Engineer: This site asks a binder to satisfy the backbone hydrogen bonds of an exposed strand while covering the hydrophobic side chains on either side. The target is an N-acetylneuraminic acid synthase N-terminal domain-containing protein, and the binder is a 77-residue minibinder.

Target sequence: MEAFSPVCHKAASASLTDEALLRKLNSTGRPVILSTGMSTLAEICHAVSLIEPSRLLIAHSTSSYLCAPDELNLQMIDTLRREFDVPIGYSGHEVGLQTTVAAVALGASFIERHITLDRALWGSDQAASVEPQGFIRLVRDIRIVEKAMGDGIKRVYDSEVPVRNKLRRKPNAWA

Starting binder sequence: MSEQEKAMKKIEELHKQGKPFLLRKFKKDENGNLVHIEIIGFIPRSEKAFELAKYIVIQDFEDDYYYEIVSDESLLN

How do they meet?

Analyst: The structures are computed rather than measured, so every binding effect drawn from them is a prediction. Binder Ile39, Gly41 and Ile43, on the second strand, pair through their backbones with target Ile115, Arg113 and Ile111. The binder's second helix lies over target Pro31, Leu57 and Phe110, while binder Pro20 and Leu22 meet target Phe135.

Engineer: Up, down or flat: how does K28M affect binding?

Analyst: Flat, in the prediction. Binder Lys28, on the first strand, has no lasting contact with the target, and neither does methionine. The starting design remains the current lead.

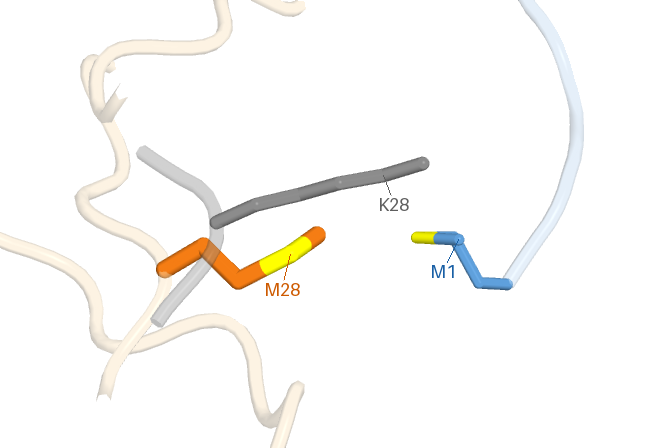
K28M is shown with target Met1, with the old side chain in gray, the new one in orange and the target in blue. The close-ups each come from a single predicted structure, whose polar contacts are dashed; a bond that most other predictions lack is treated as absent in the text.

Engineer: Is binding enhanced by K28V?

Analyst: No, it is predicted to be essentially unaltered. Valine generally suits strands, but it also fails to engage the target. Binder Gln4 picks up target Phe4 without evident benefit, and Lys28 stays.

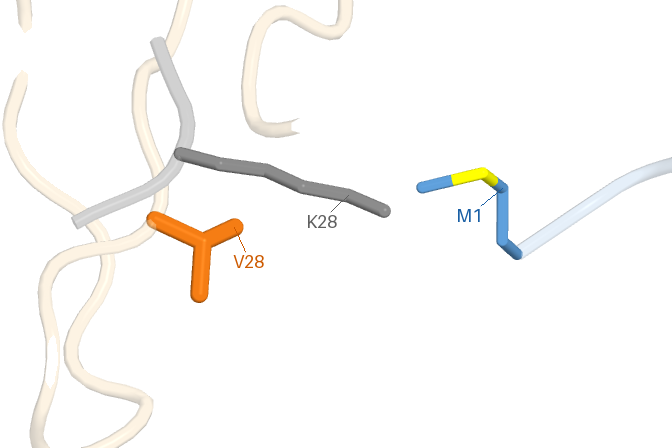
K28V is shown with target Met1.

Engineer: How would A53L change the interaction?

Analyst: It is expected to strengthen it. Binder Ala53, in the second helix, only grazes target Leu57, whereas leucine rests against Ile33, Leu57 and Phe110. The larger side chain probably fills hydrophobic space that alanine leaves open. Among nearby shifts, binder Phe42 trades target Phe110 for Glu112. This candidate becomes the current lead.

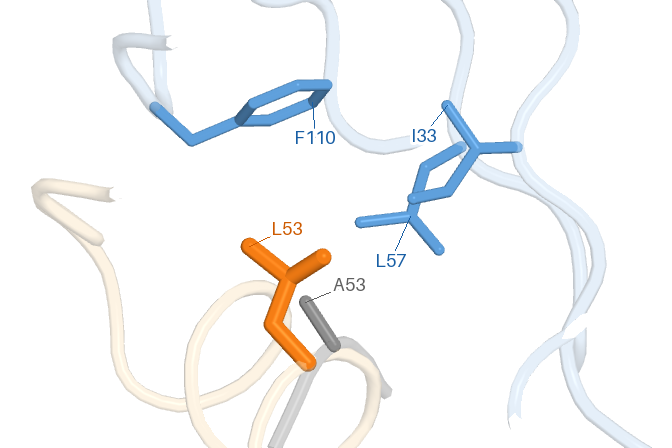
A53L is shown with target Ile33, Leu57 and Phe110.

Engineer: How does Y55V compare with the current lead in affinity?

Analyst: Its predicted affinity is a close match. In the lead, binder Tyr55 on the second helix touches target Pro6 and Val7. Valine keeps only Val7, suggesting that the ring adds little. The change is set aside.

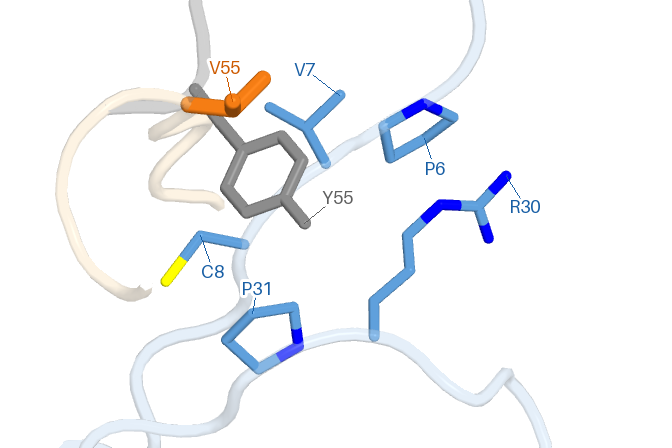
Y55V is shown with target Pro6, Val7, Cys8, Arg30 and Pro31.

Engineer: After V57L, does binding go down?

Analyst: No, predicted binding stays level. Binder Val57, in the same helix, has a backbone hydrogen bond with target Cys8. Leucine loses it and leans on target Val7 instead, perhaps an even trade. Val57 stays.

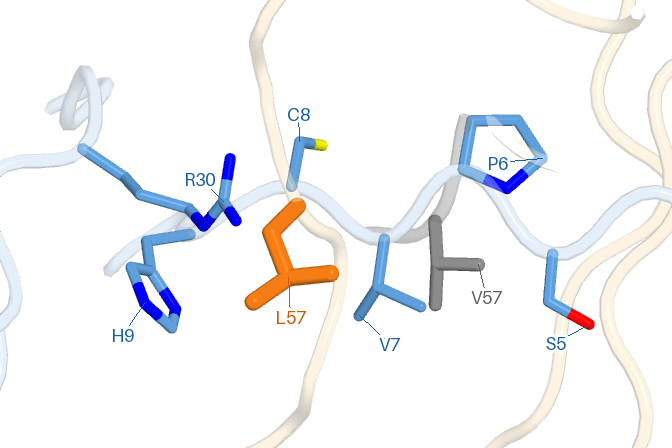
V57L is shown with target Val7, Cys8 and their neighbors, with the old binder laid onto the new pose.

Engineer: Is H36L likely to strengthen binding?

Analyst: Yes, and the predicted gain is large. Binder His36, on the second strand, only brushes target Trp122, while leucine settles against target Leu117. Elsewhere, binder Leu22 and Leu75 gain target Ile115, and binder Asp72 gains Phe135, though contacts with target Phe4 and Val7 lapse. The leucine pairing may help seat this whole hydrophobic flank. The current lead is now A53L/H36L.

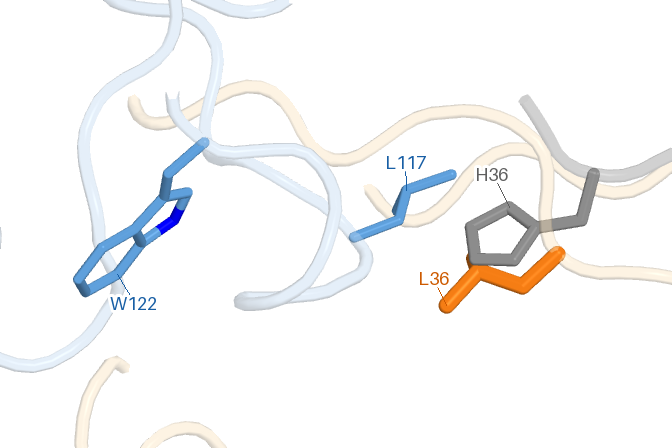
H36L is shown with target Leu117 and Trp122.

Engineer: Up, down or flat for V57I?

Analyst: Down, by prediction. Binder Val57 now only skims target Cys8, and isoleucine holds no stable contact. So small a difference does not explain the decline, especially as leucine is tolerated in the earlier lead. Valine is retained.

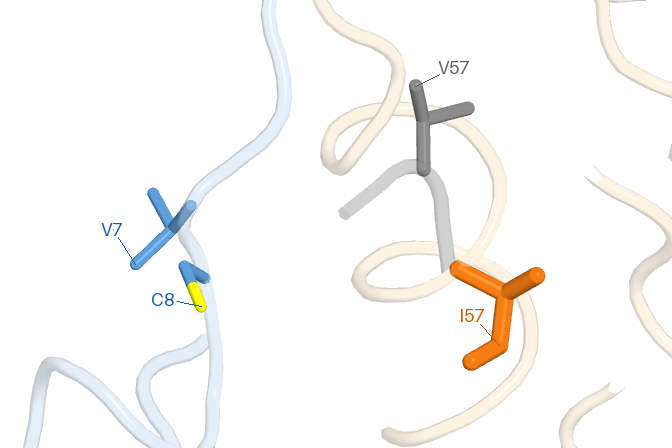
V57I is shown with target Val7 and Cys8.

Engineer: Does F42I enhance binding?

Analyst: No, modelled binding is diminished. Binder Phe42, on the pairing strand, lies against target Glu112, whereas isoleucine scarcely reaches Ile111 and Glu112. Binder Leu22 also loses target Ile115, and binder Asp72 loses Phe135. The broad ring may support packing beyond its own position, and it stays.

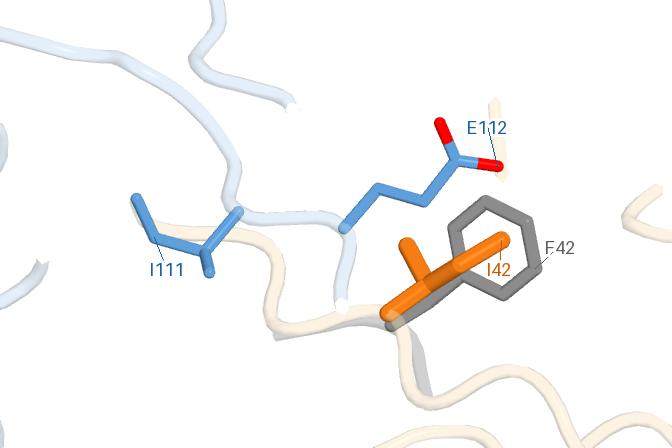
F42I is shown with target Ile111 and Glu112.

Engineer: What would D60A do to the interaction?

Analyst: It would strengthen it, according to the prediction. Binder Asp60, in the second helix, has no settled partner, and alanine lightly touches target Val7 and Cys8. Binder Glu62 also gains a salt bridge with target Arg30. Alanine favors helices more than aspartate does, so it may help position this segment. The current lead becomes A53L/H36L/D60A.

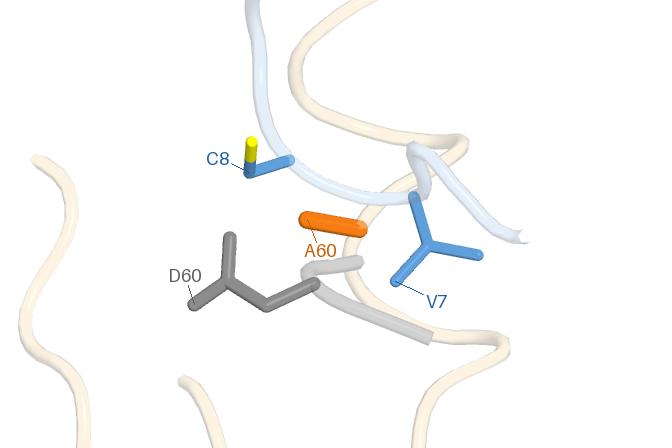
D60A is shown with target Val7 and Cys8, with the old binder laid onto the new pose.

Engineer: How does the affinity of L22F compare with that lead?

Analyst: It is predicted to fall short. Binder Leu22, on the first strand, spans target Ile115 and Phe135, but phenylalanine keeps only Phe135. Binder Pro20 and Ile43 lose that same target ring, and Ile43 also loses target Val139. The extra bulk seems to disturb its neighbors, so leucine stays.

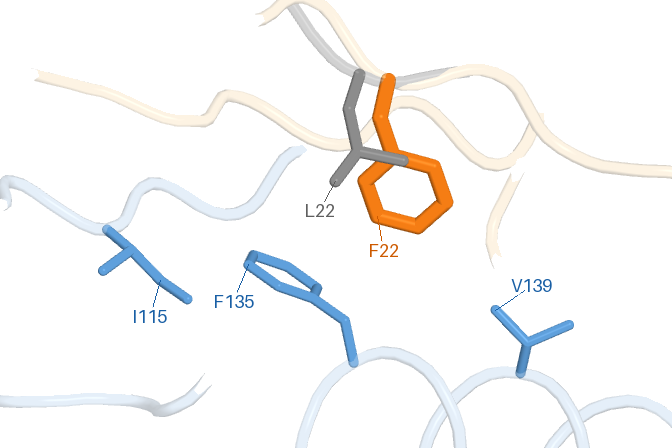
L22F is shown with target Ile115, Phe135 and Val139.

Engineer: Does binding drop with A60P?

Analyst: Yes, predicted binding drops steeply. The light contact of binder Ala60 with target Val7 and Cys8 disappears, and binder Gln59 and Glu62 both let go of target Arg30. New contacts elsewhere do not make up for it. Proline lacks the amide hydrogen that a helix uses and probably distorts this turn. Alanine stays.

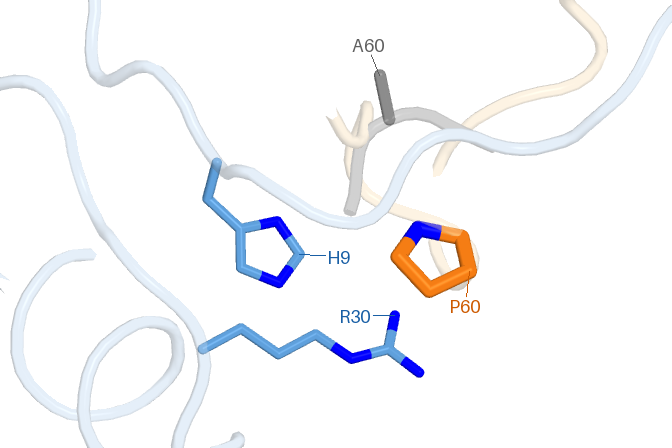
A60P is shown with target His9 and Arg30, with the old binder laid onto the new pose.

Engineer: Is Y55A likely to tighten binding?

Analyst: No, it is predicted to be neutral. Binder Tyr55 now sits against target Pro31, and alanine does too. As with valine, the aromatic ring appears dispensable, but the lead is unchanged.

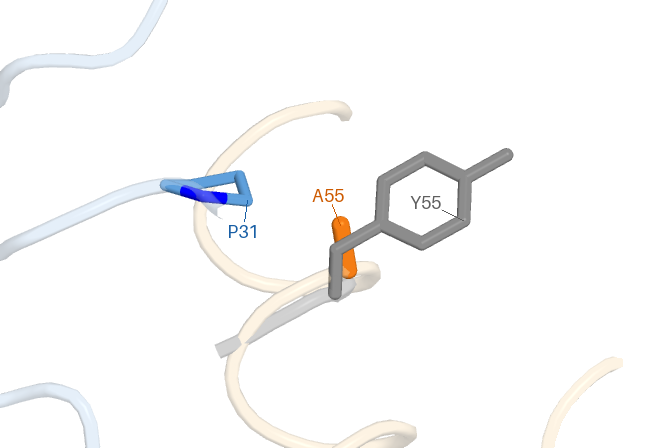
Y55A is shown with target Pro31.

Engineer: Is binding up, down or flat with S46T?

Analyst: Flat, as computed. Binder Ser46, in the loop before the second helix, just reaches target Ser109. Threonine, with its extra methyl group, makes fuller contact to no apparent advantage and is not carried forward.

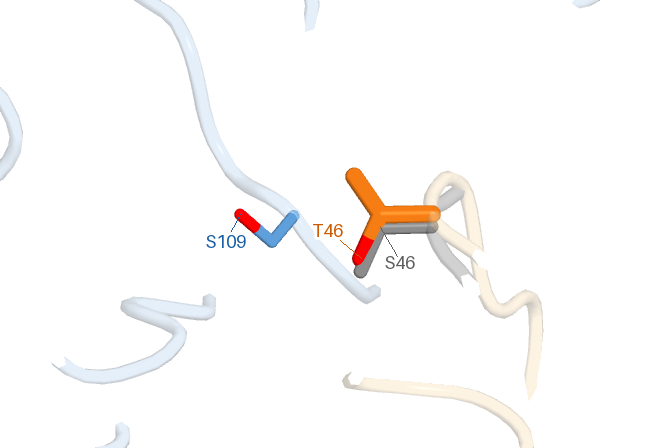
S46T is shown with target Ser109.

Engineer: Is binding enhanced by R45L?

Analyst: No, the prediction is essentially unaltered. Binder Arg45, in the same loop, forms a salt bridge with target Glu146 and a hydrogen bond to the Ala108 backbone. Leucine gives these up, keeps target Val104 and Ser109, and adds packing against Ala108 and Phe110. That packing, with a new backbone bond from binder Ser46 to target Ser109, may offset the polar losses. Arginine stays.

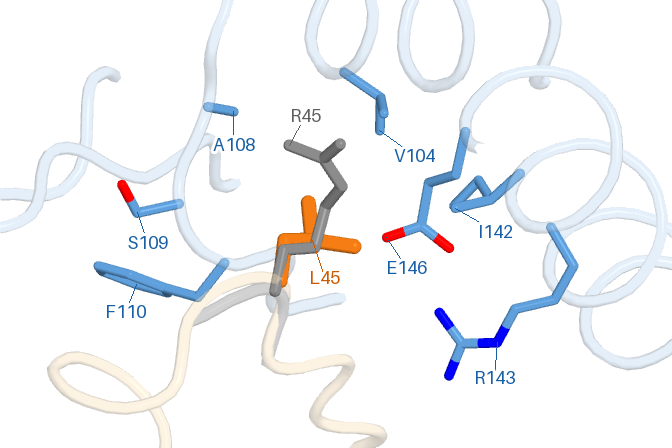
R45L is shown with target Val104, Ala108, Ser109, Phe110 and Glu146.

Engineer: How would E62W alter the interaction?

Analyst: It is expected to weaken it. Binder Glu62, in the second helix, pairs its negative charge with target Arg30, while tryptophan finds no steady partner. Losing the salt bridge is the likely cost, so glutamate stays.

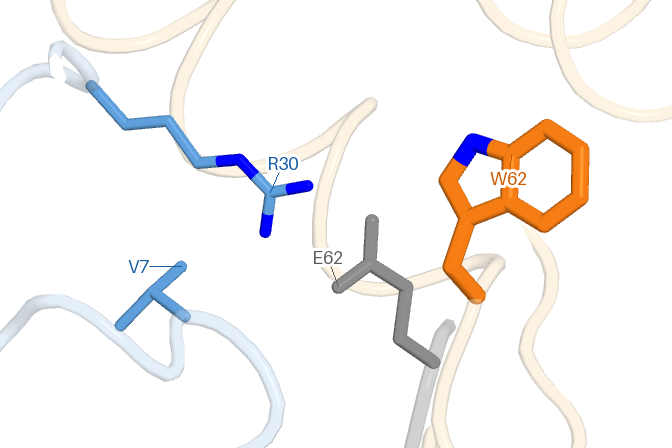
E62W is shown with target Val7 and Arg30.

Engineer: Where does L52Q stand against the current lead?

Analyst: Its computed affinity falls short. Binder Leu52, in the second helix, nestles among target Pro31, Arg55 and Leu57. Glutamine loses Arg55 and adds a hydrogen bond to the target Ser54 backbone. That bond probably cannot repay moving a polar amide out of water, and leucine is kept.

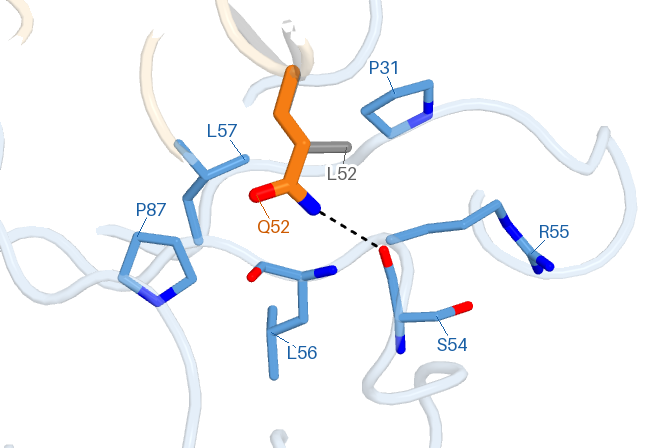
L52Q is shown with target Pro31, Ser54, Arg55 and Leu57.

Engineer: After A49M, does binding go down?

Analyst: Yes, by a large predicted margin. Binder Ala49, in the second helix, fits against target Ser109 and Phe110, and methionine also reaches Leu57 and Pro87. However, binder Arg45, Lys48 and Leu52 lose their packing with target Glu146, Pro87 and Arg55, respectively. The long side chain may wedge a close fit apart. Alanine stays.

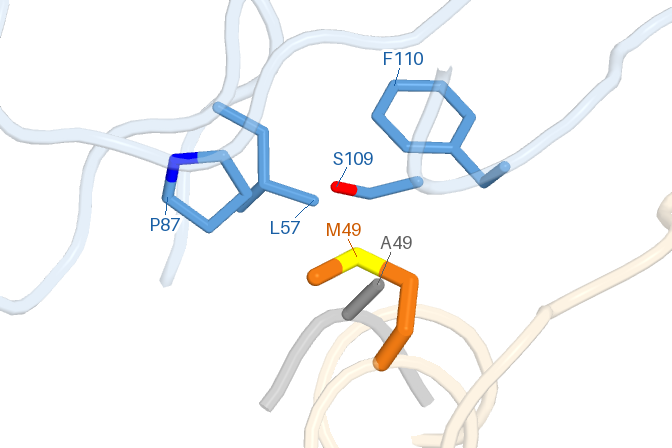
A49M is shown with target Leu57, Pro87, Ser109 and Phe110.

Engineer: Is L75W likely to strengthen binding?

Analyst: No, it is predicted to weaken it. Binder Leu75, in the third helix, contacts target Ile115, Pro132 and Phe135. Tryptophan loses Phe135, perhaps because its rigid rings fit that surface less well. The change is dropped.

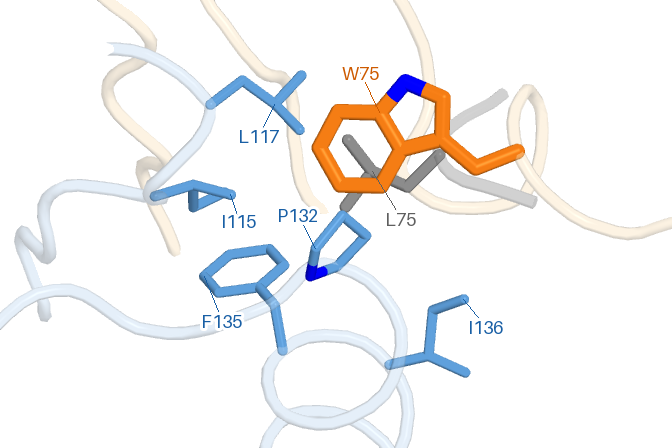
L75W is shown with target Ile115, Pro132 and Phe135.

Engineer: Which candidate is best overall?

Analyst: A53L/H36L/D60A, which is predicted to bind far better than the start and has a confidently modelled interface.

Its sequence is: MSEQEKAMKKIEELHKQGKPFLLRKFKKDENGNLVLIEIIGFIPRSEKAFELLKYIVIQAFEDDYYYEIVSDESLLN

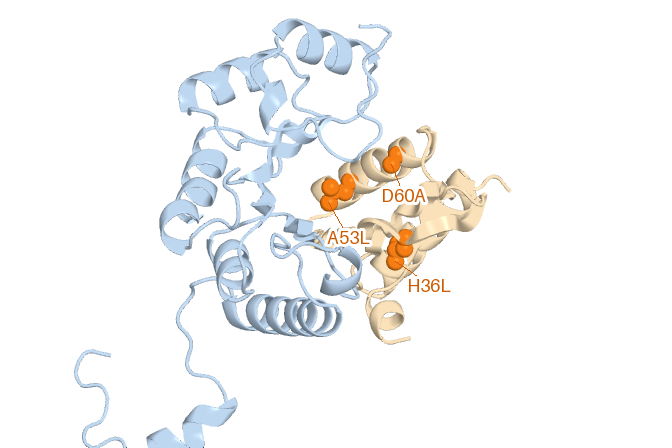
The final complex is shown with the target in pale blue, the binder in pale orange and the A53L/H36L/D60A side chains as orange spheres.

Engineer: What does this target want from a binder?

Analyst: The predictions favor a paired strand with well-fitted hydrophobic side chains on both flanks. Binder Ile39, Gly41 and Ile43 supply the backbone pairing, though no candidate varies them, and phenylalanine does better than isoleucine at binder position 42. On one flank, leucines at binder positions 22, 36 and 75 suit the surface around target Ile115, Leu117 and Phe135. On the other, binder Leu52 and Leu53 cover the patch around target Leu57, beside a small Ala49. Farther along that helix, the predictions favor a helix-friendly Ala60 and an acidic Glu62 facing target Arg30.

Binder positions 28, 45, 46 and 55 tolerate the changes tried without predicted gain. The predictions argue against aromatic bulk at 22 or 75, a long side chain at 49, a polar amide at 52, isoleucine at 57, proline at 60 and trading the charge at 62 for tryptophan. They favor a larger side chain where it appears to fill open space, and a smaller one where extra bulk would displace its neighbors.